User: The target is a PaaI family thioesterase from Streptomycetaceae.

Target sequence: MTTAADDAAADETATDETAAVARVRETLERQALLTTLGVEVVEIARGRVVLDLPVRTEVTQQNGFVHAGAITTLADTAAGAAAQSLMPADRNVLSVEFKVNLLSPGVGERLRATATVVRAGRTITVVSAEVESVDGGARKPVALMQATMIAVDGR

Starting minibinder: DDDDDEEVVDDAFDYLEWKIEQQFGLANGDDELSEDEAKYLANIVRTILAAMTEKERKAFLKKLKKSKNKAIKQVVYFLS

Computed backbone of the complex, before any changes:
Amino acid sequence: MTTAADDAAADETATDETAAVARVRETLERQALLTTLGVEVVEIARGRVVLDLPVRTEVTQQNGFVHAGAITTLADTAAGAAAQSLMPADRNVLSVEFKVNLLSPGVGERLRATATVVRAGRTITVVSAEVESVDGGARKPVALMQATMIAVDGR
Amino acid sequence: DDDDDEEVVDDAFDYLEWKIEQQFGLANGDDELSEDEAKYLANIVRTILAAMTEKERKAFLKKLKKSKNKAIKQVVYFLS
């Protein structure tokens, strides 16, 4: 049983998280590349973002696997969104660098990138992103990314 | 206001030290980067500087130039 004070504190925290989630969602929706690729939002939380990429011919390379560029975009976008979710409202996010290791071909019904913040500072946020193929409930590792993001003044 | 600038600068500096240690295995400031490693880190620092206000940039550069860390000194050389 919570007290009124506990309920008020929980409400304020939930409202702050909701505003952060809305801001991240709006930023993702404004990215034309994500619309072009068909990227879908699965989860947005502070420090954690999950995005899906449905596997379609338009995102595959010549042998029918999801193009490494599409995998990279999915992971980078998830990482940027996870970093942004922890930044002040008046800041935008830019990628400083990332490294991606492609572990296996991108196949299945969809690819899922899960980005989790490793370290959040006033200026620099380091994010880990994992990409898995998803097919009928089965999951297989496709890629790993470590990304460094930087907070910039909004424009 | 001055405290905010110091927090920004300290975070960026801590990140740079962490990156040098973790990615290149250099600790205690005695080891040197290769020229390519120093140039790479200089590009990272330039990206960080571009995100800072003018006041923050000046403070960050000052902190970098005062460092006794050999790898950081190499990075500073390629910033000019």

All structures and outcomes here are computed predictions, not measurements, and real binding may differ.

The first step makes the binder edits E7L, D11E, Y15A and I44L. What happens?

Reply: The variant ranks lower than the start, which remains the parent. In the parent's first helix, D11 forms a salt bridge with target R119 and hydrogen bonds to the backbone of R122, T123 and I124, while binder Y15 rests on target I124, V126 and T148. The variant cannot be placed reliably. Lengthening the acid or removing the ring could be responsible, but neither edit is isolated.

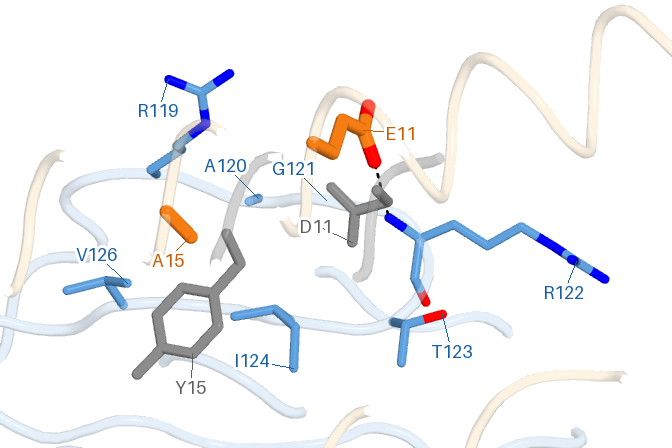
D11E and Y15A near target R119, R122 and I124, with old side chains gray, new ones orange and target residues blue. In every panel, a dashed line is a polar contact in that particular model; the text counts only contacts that most of the models share.

User: What about D11W with A51V?

Reply: This also ranks lower. Tryptophan cannot reproduce aspartate's salt bridge, and valine adds bulk where binder A51 meets target I150. With the binding position uncertain, their new contacts are unknown.

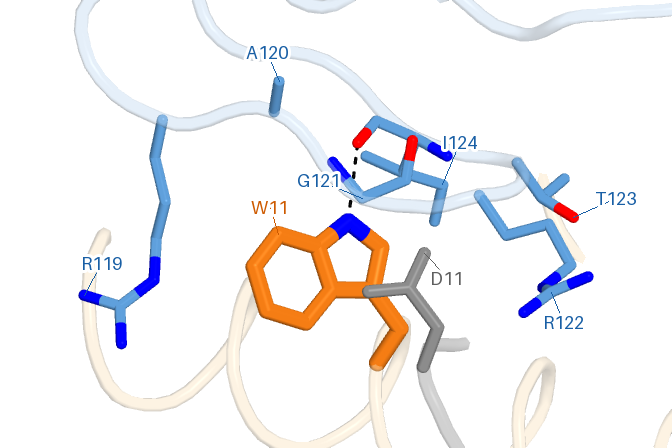
D11W beside the target stretch from R119 to I124.

User: And D11A with I48L?

Reply: The pair ranks below the parent. Alanine removes the carboxylate that holds the target loop, and leucine reshapes the side chain lying against target I124 and I150. Either could explain why no dependable complex emerges.

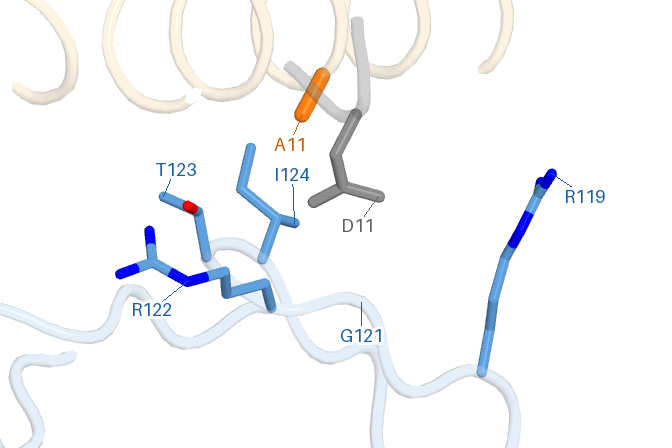
D11A with target R119 and G121 through I124.

User: How do Y40H and A51Y, both in the second helix, fare?

Reply: They rank higher, giving a new parent. Binder A51 reached only target I150, whereas Y51 covers L94, I150 and V152, a hydrophobic patch suited to a broad ring. H40 gives up tyrosine's hydrogen bond to target E97 and only grazes it, while binder W18 gains contact with target R119. Covering the patch is a plausible benefit, though the edits come together.

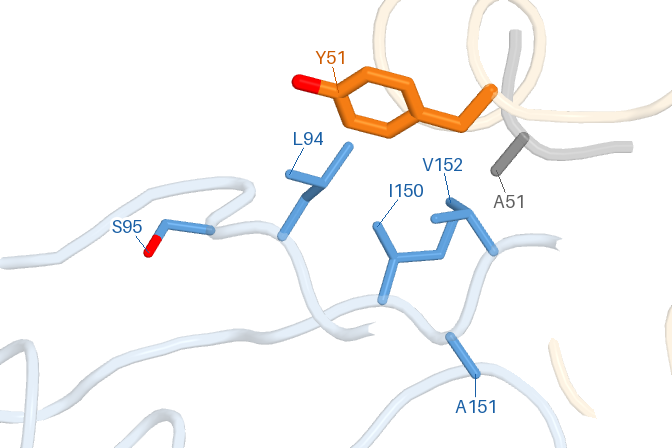
A51Y near target L94, I150 and V152.

User: What comes of D4E, E7Q, D11S and D14N?

Reply: The design ranks far lower. The parent's D4 and E7 form salt bridges with target R122, and its D11 with target R119. Three edits remove negative charge facing these arginines, which may be why the variant has no settled placement.

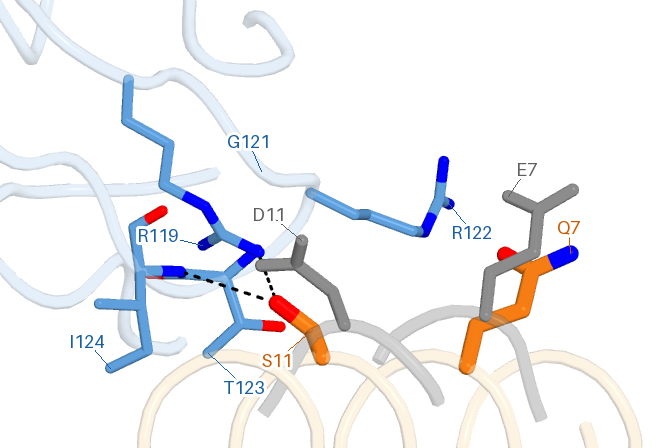
D11S and E7Q near target R119 and R122.

User: Suppose D4E is paired with W18I.

Reply: That ranks lower. Binder W18 lies across target R119 and V126, and isoleucine offers less surface, while D4E lengthens the acid paired with target R122. The new complex is too uncertain to separate these effects.

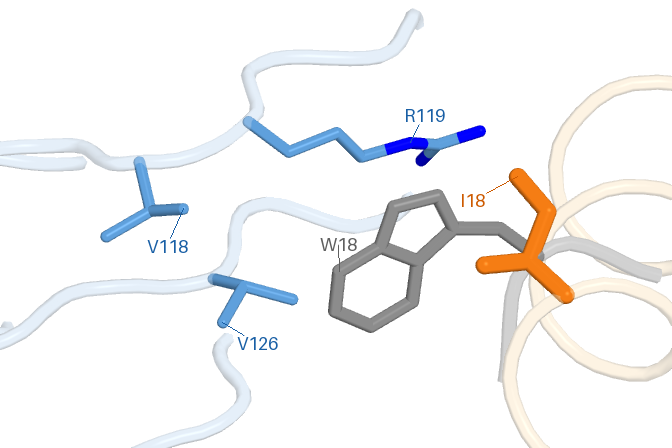
W18I beside target V118, R119 and V126.

User: What do D4A and Y51F do?

Reply: They leave the ranking about level, and the parent stays. Binder F51 covers target L94, I150 and V152 as tyrosine does, suggesting the hydroxyl is dispensable. A4 loses the salt bridge to target R122 with no evident cost in this pairing.

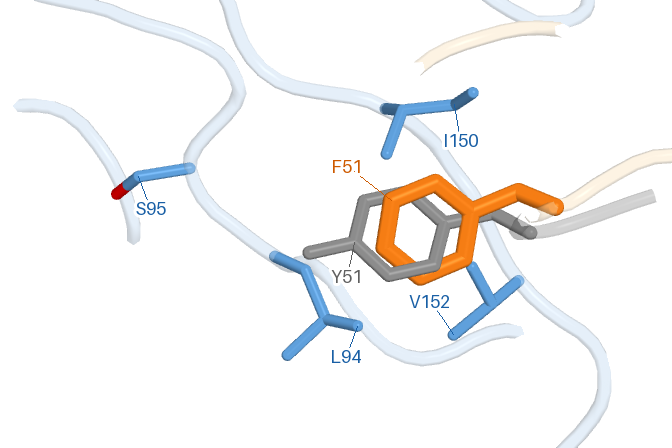
Y51F beside target L94, I150 and V152.

User: The next step combines V8A, Y15F, T47D and I48R.

Reply: It ranks far lower. In the parent, V8 meets target T123, Y15 spans target R119, I124, V126 and T148, and binder T47 and I48 rest on target V96 and I124 respectively. Putting charges against those last hydrophobic residues is a likely problem, but there is no trustworthy arrangement to inspect.

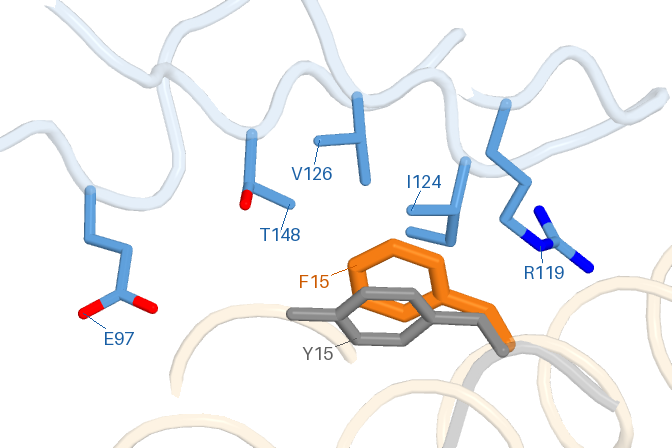
Y15F overlaid on the parent's pose, near target R119, I124, V126 and T148.

User: And D11S with I48A?

Reply: This too ranks far below the parent. Serine lacks the charge that pairs with target R119, and alanine has less reach toward target I124. The docking becomes uncertain, and both losses may contribute.

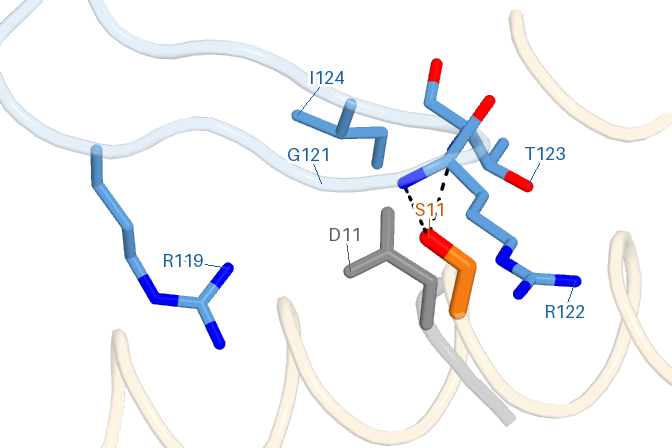
D11S near target R119 and the G121 to T123 loop.

User: What about D14Q and W18Q?

Reply: The ranking hardly moves, so neither is kept. Binder W18's contact with target R119 and V126 gives way to hydrogen bonds from both glutamines to R119, and binder I48 picks up target V96. These gains may offset the lost ring.

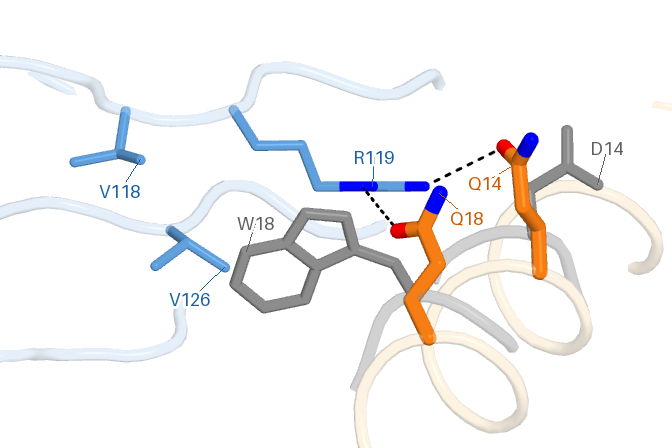
W18Q and D14Q with target V118, R119 and V126.

User: How does D14E with Y51Q compare?

Reply: It ranks lower. Either acid at binder position 14 only skims target R119. Q51 still meets target I150 and V152 but loses L94, so poorer coverage of the hydrophobic patch is the likelier cause.

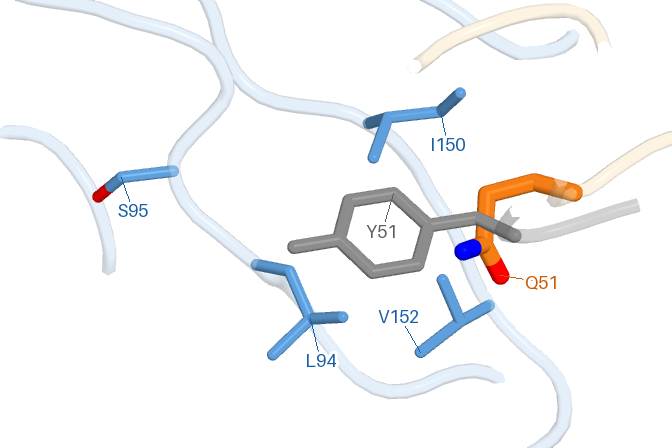
Y51Q near target L94, I150 and V152.

User: What does K19M do alone?

Reply: It ranks about even and is not carried forward. The salt bridge to target E97 disappears, and methionine just brushes target Q146. Binder W18 and I48 gain contact with target V118 and V96 respectively, so the bridge seems either minor or compensated.

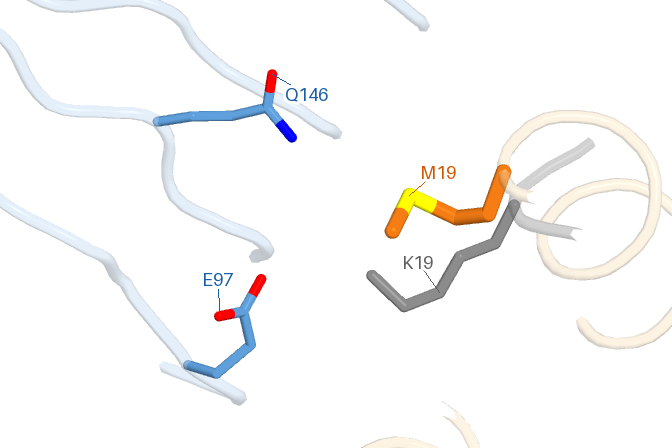
K19M with target E97 and Q146.

User: And I48Y alone?

Reply: That single edit ranks far lower. Binder I48 sits against target I124, and with tyrosine no clear binding position is found. The large ring with its polar tip probably does not fit there.

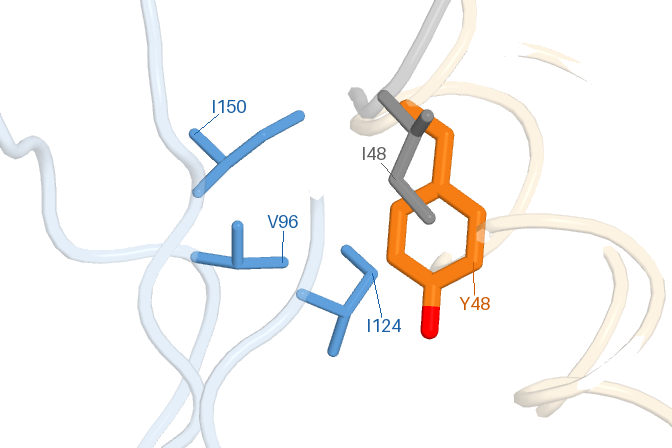
I48Y near target V96, I124 and I150.

User: What happens with Y15W?

Reply: It ranks higher and becomes the parent. Tryptophan keeps tyrosine's contacts with target R119, I124 and T148, though not V126, and binder I48 and Y51 both gain contact with target V96. The broader ring may seat the helices better on the target's strands.

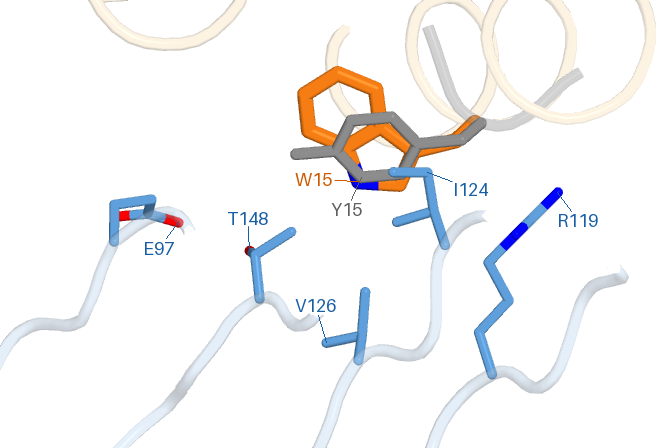
Y15W among target R119, I124, V126 and T148.

User: How about I44N?

Reply: The result ranks lower. Asparagine replaces isoleucine's packing against target E97 with a hydrogen bond. Binder H40 also gains one to E97, and Q23 to target Q146, while Y51 loses target V96. The added bonds may not repay the lost packing and the cost of stripping water from polar groups.

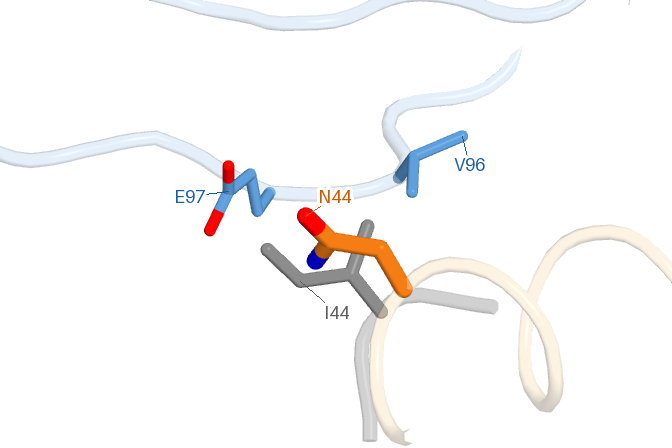
I44N beside target V96 and E97.

User: What follows from E7T, D11N, T47L and Y51R?

Reply: A far lower rank. The edits remove acids paired with target R122 and R119, enlarge the residue over target V96, and put a charge at the hydrophobic patch around target I150. Without a reliable complex, the loss cannot be assigned to any one.

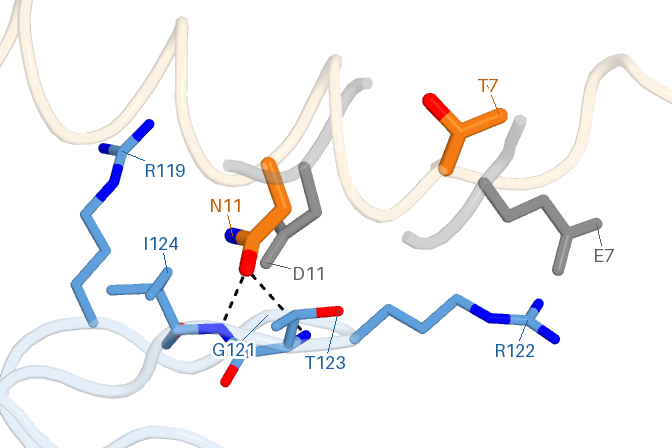
D11N and E7T near target R119, R122 and T123.

User: And Q22N, Q23T, I44A and A50F?

Reply: This set ranks far higher, and all four edits enter the parent. Binder Q23 had no stable contact, but T23 sits against target Q146 and hydrogen bonds to it. A44 still meets target E97, and binder positions 22 and 50 make no lasting contact before or after.

New hydrogen bonds join binder W15, K19 and H40 to target T148, Q146 and E97 respectively, while binder V8 lets go of target T123 and D11 loses its packing there. Smaller side chains may let the helices settle differently, but no edit can take sole credit.

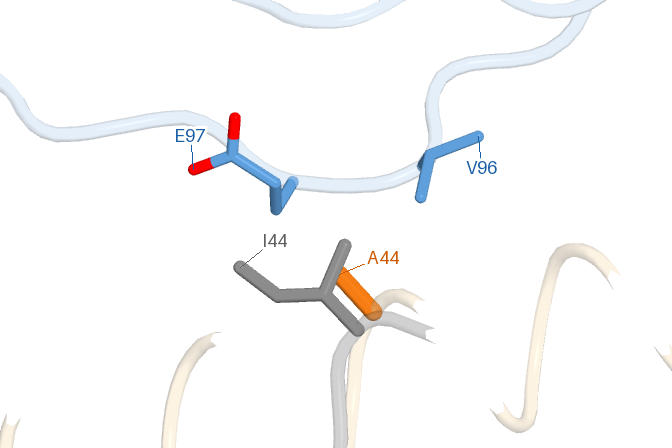
I44A beside target V96 and E97.

User: What about V9A with K19M?

Reply: The rank is essentially unchanged, and the parent stands. Binder position 9 has no stable contact either way. M19 gives up the salt bridge to target E97 and the hydrogen bond to Q146, and binder T23 loses its packing against Q146. Again the lysine appears replaceable.

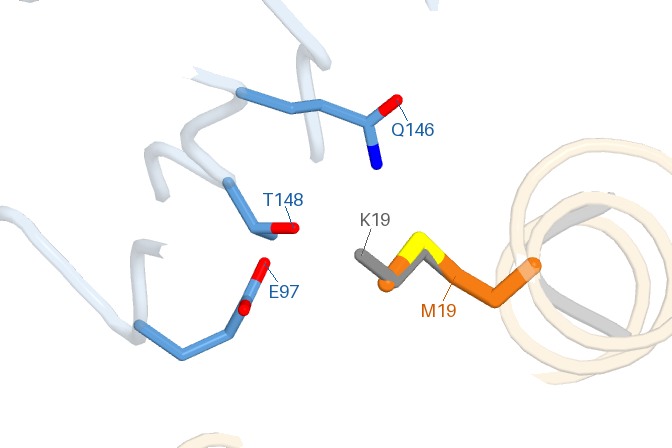
K19M near target E97, Q146 and T148.

User: How do D4E, E7R, D14E and A44G fare?

Reply: They rank lower and are dropped. Binder E4 and E14 preserve the salt bridges to target R122 and R119, but R7 replaces an attraction to R122 with a nearby like charge. G44 loses target E97, only grazes V96, and may loosen the helix. Repulsion and glycine are both plausible causes.

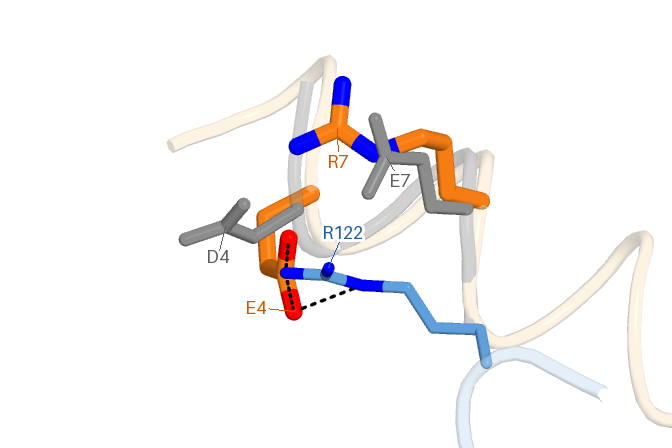
E7R and D4E beside target R122.

User: Which design is best overall, and what does this target want?

Reply: The parent from step 17, which ranks far higher than the start and has a confidently predicted interface. It carries Y15W, Q22N, Q23T, Y40H, I44A, A50F and A51Y.

Final sequence: DDDDDEEVVDDAFDWLEWKIENTFGLANGDDELSEDEAKHLANAVRTILFYMTEKERKAFLKKLKKSKNKAIKQVVYFLS

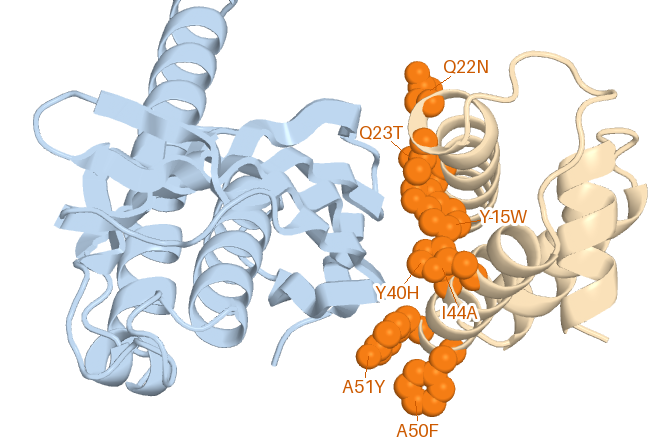
The whole final complex, with the target pale blue, the binder pale orange and side chains that differ from the start as orange spheres.

The predictions favor an acidic first helix facing target R119 and R122, centered on binder D11, which also holds the loop backbone. Every variant replacing D11 ranks lower, though always alongside other edits. Over the target's strands, they favor binder W15 against target I124 and T148, isoleucine at 48 against I124 and I150, and tyrosine or phenylalanine at 51 across L94, I150 and V152. Binder T23, H40 and A44 suit target Q146 and E97, on evidence from combined edits, while binder positions 4, 14 and 19 appear more tolerant.

The predictions argue against tyrosine at binder position 48 and asparagine at 44. Less directly, they disfavor glycine at 44, charged or strongly polar residues over the hydrophobic patches, and removing or reversing the negative charge at 7 and 11.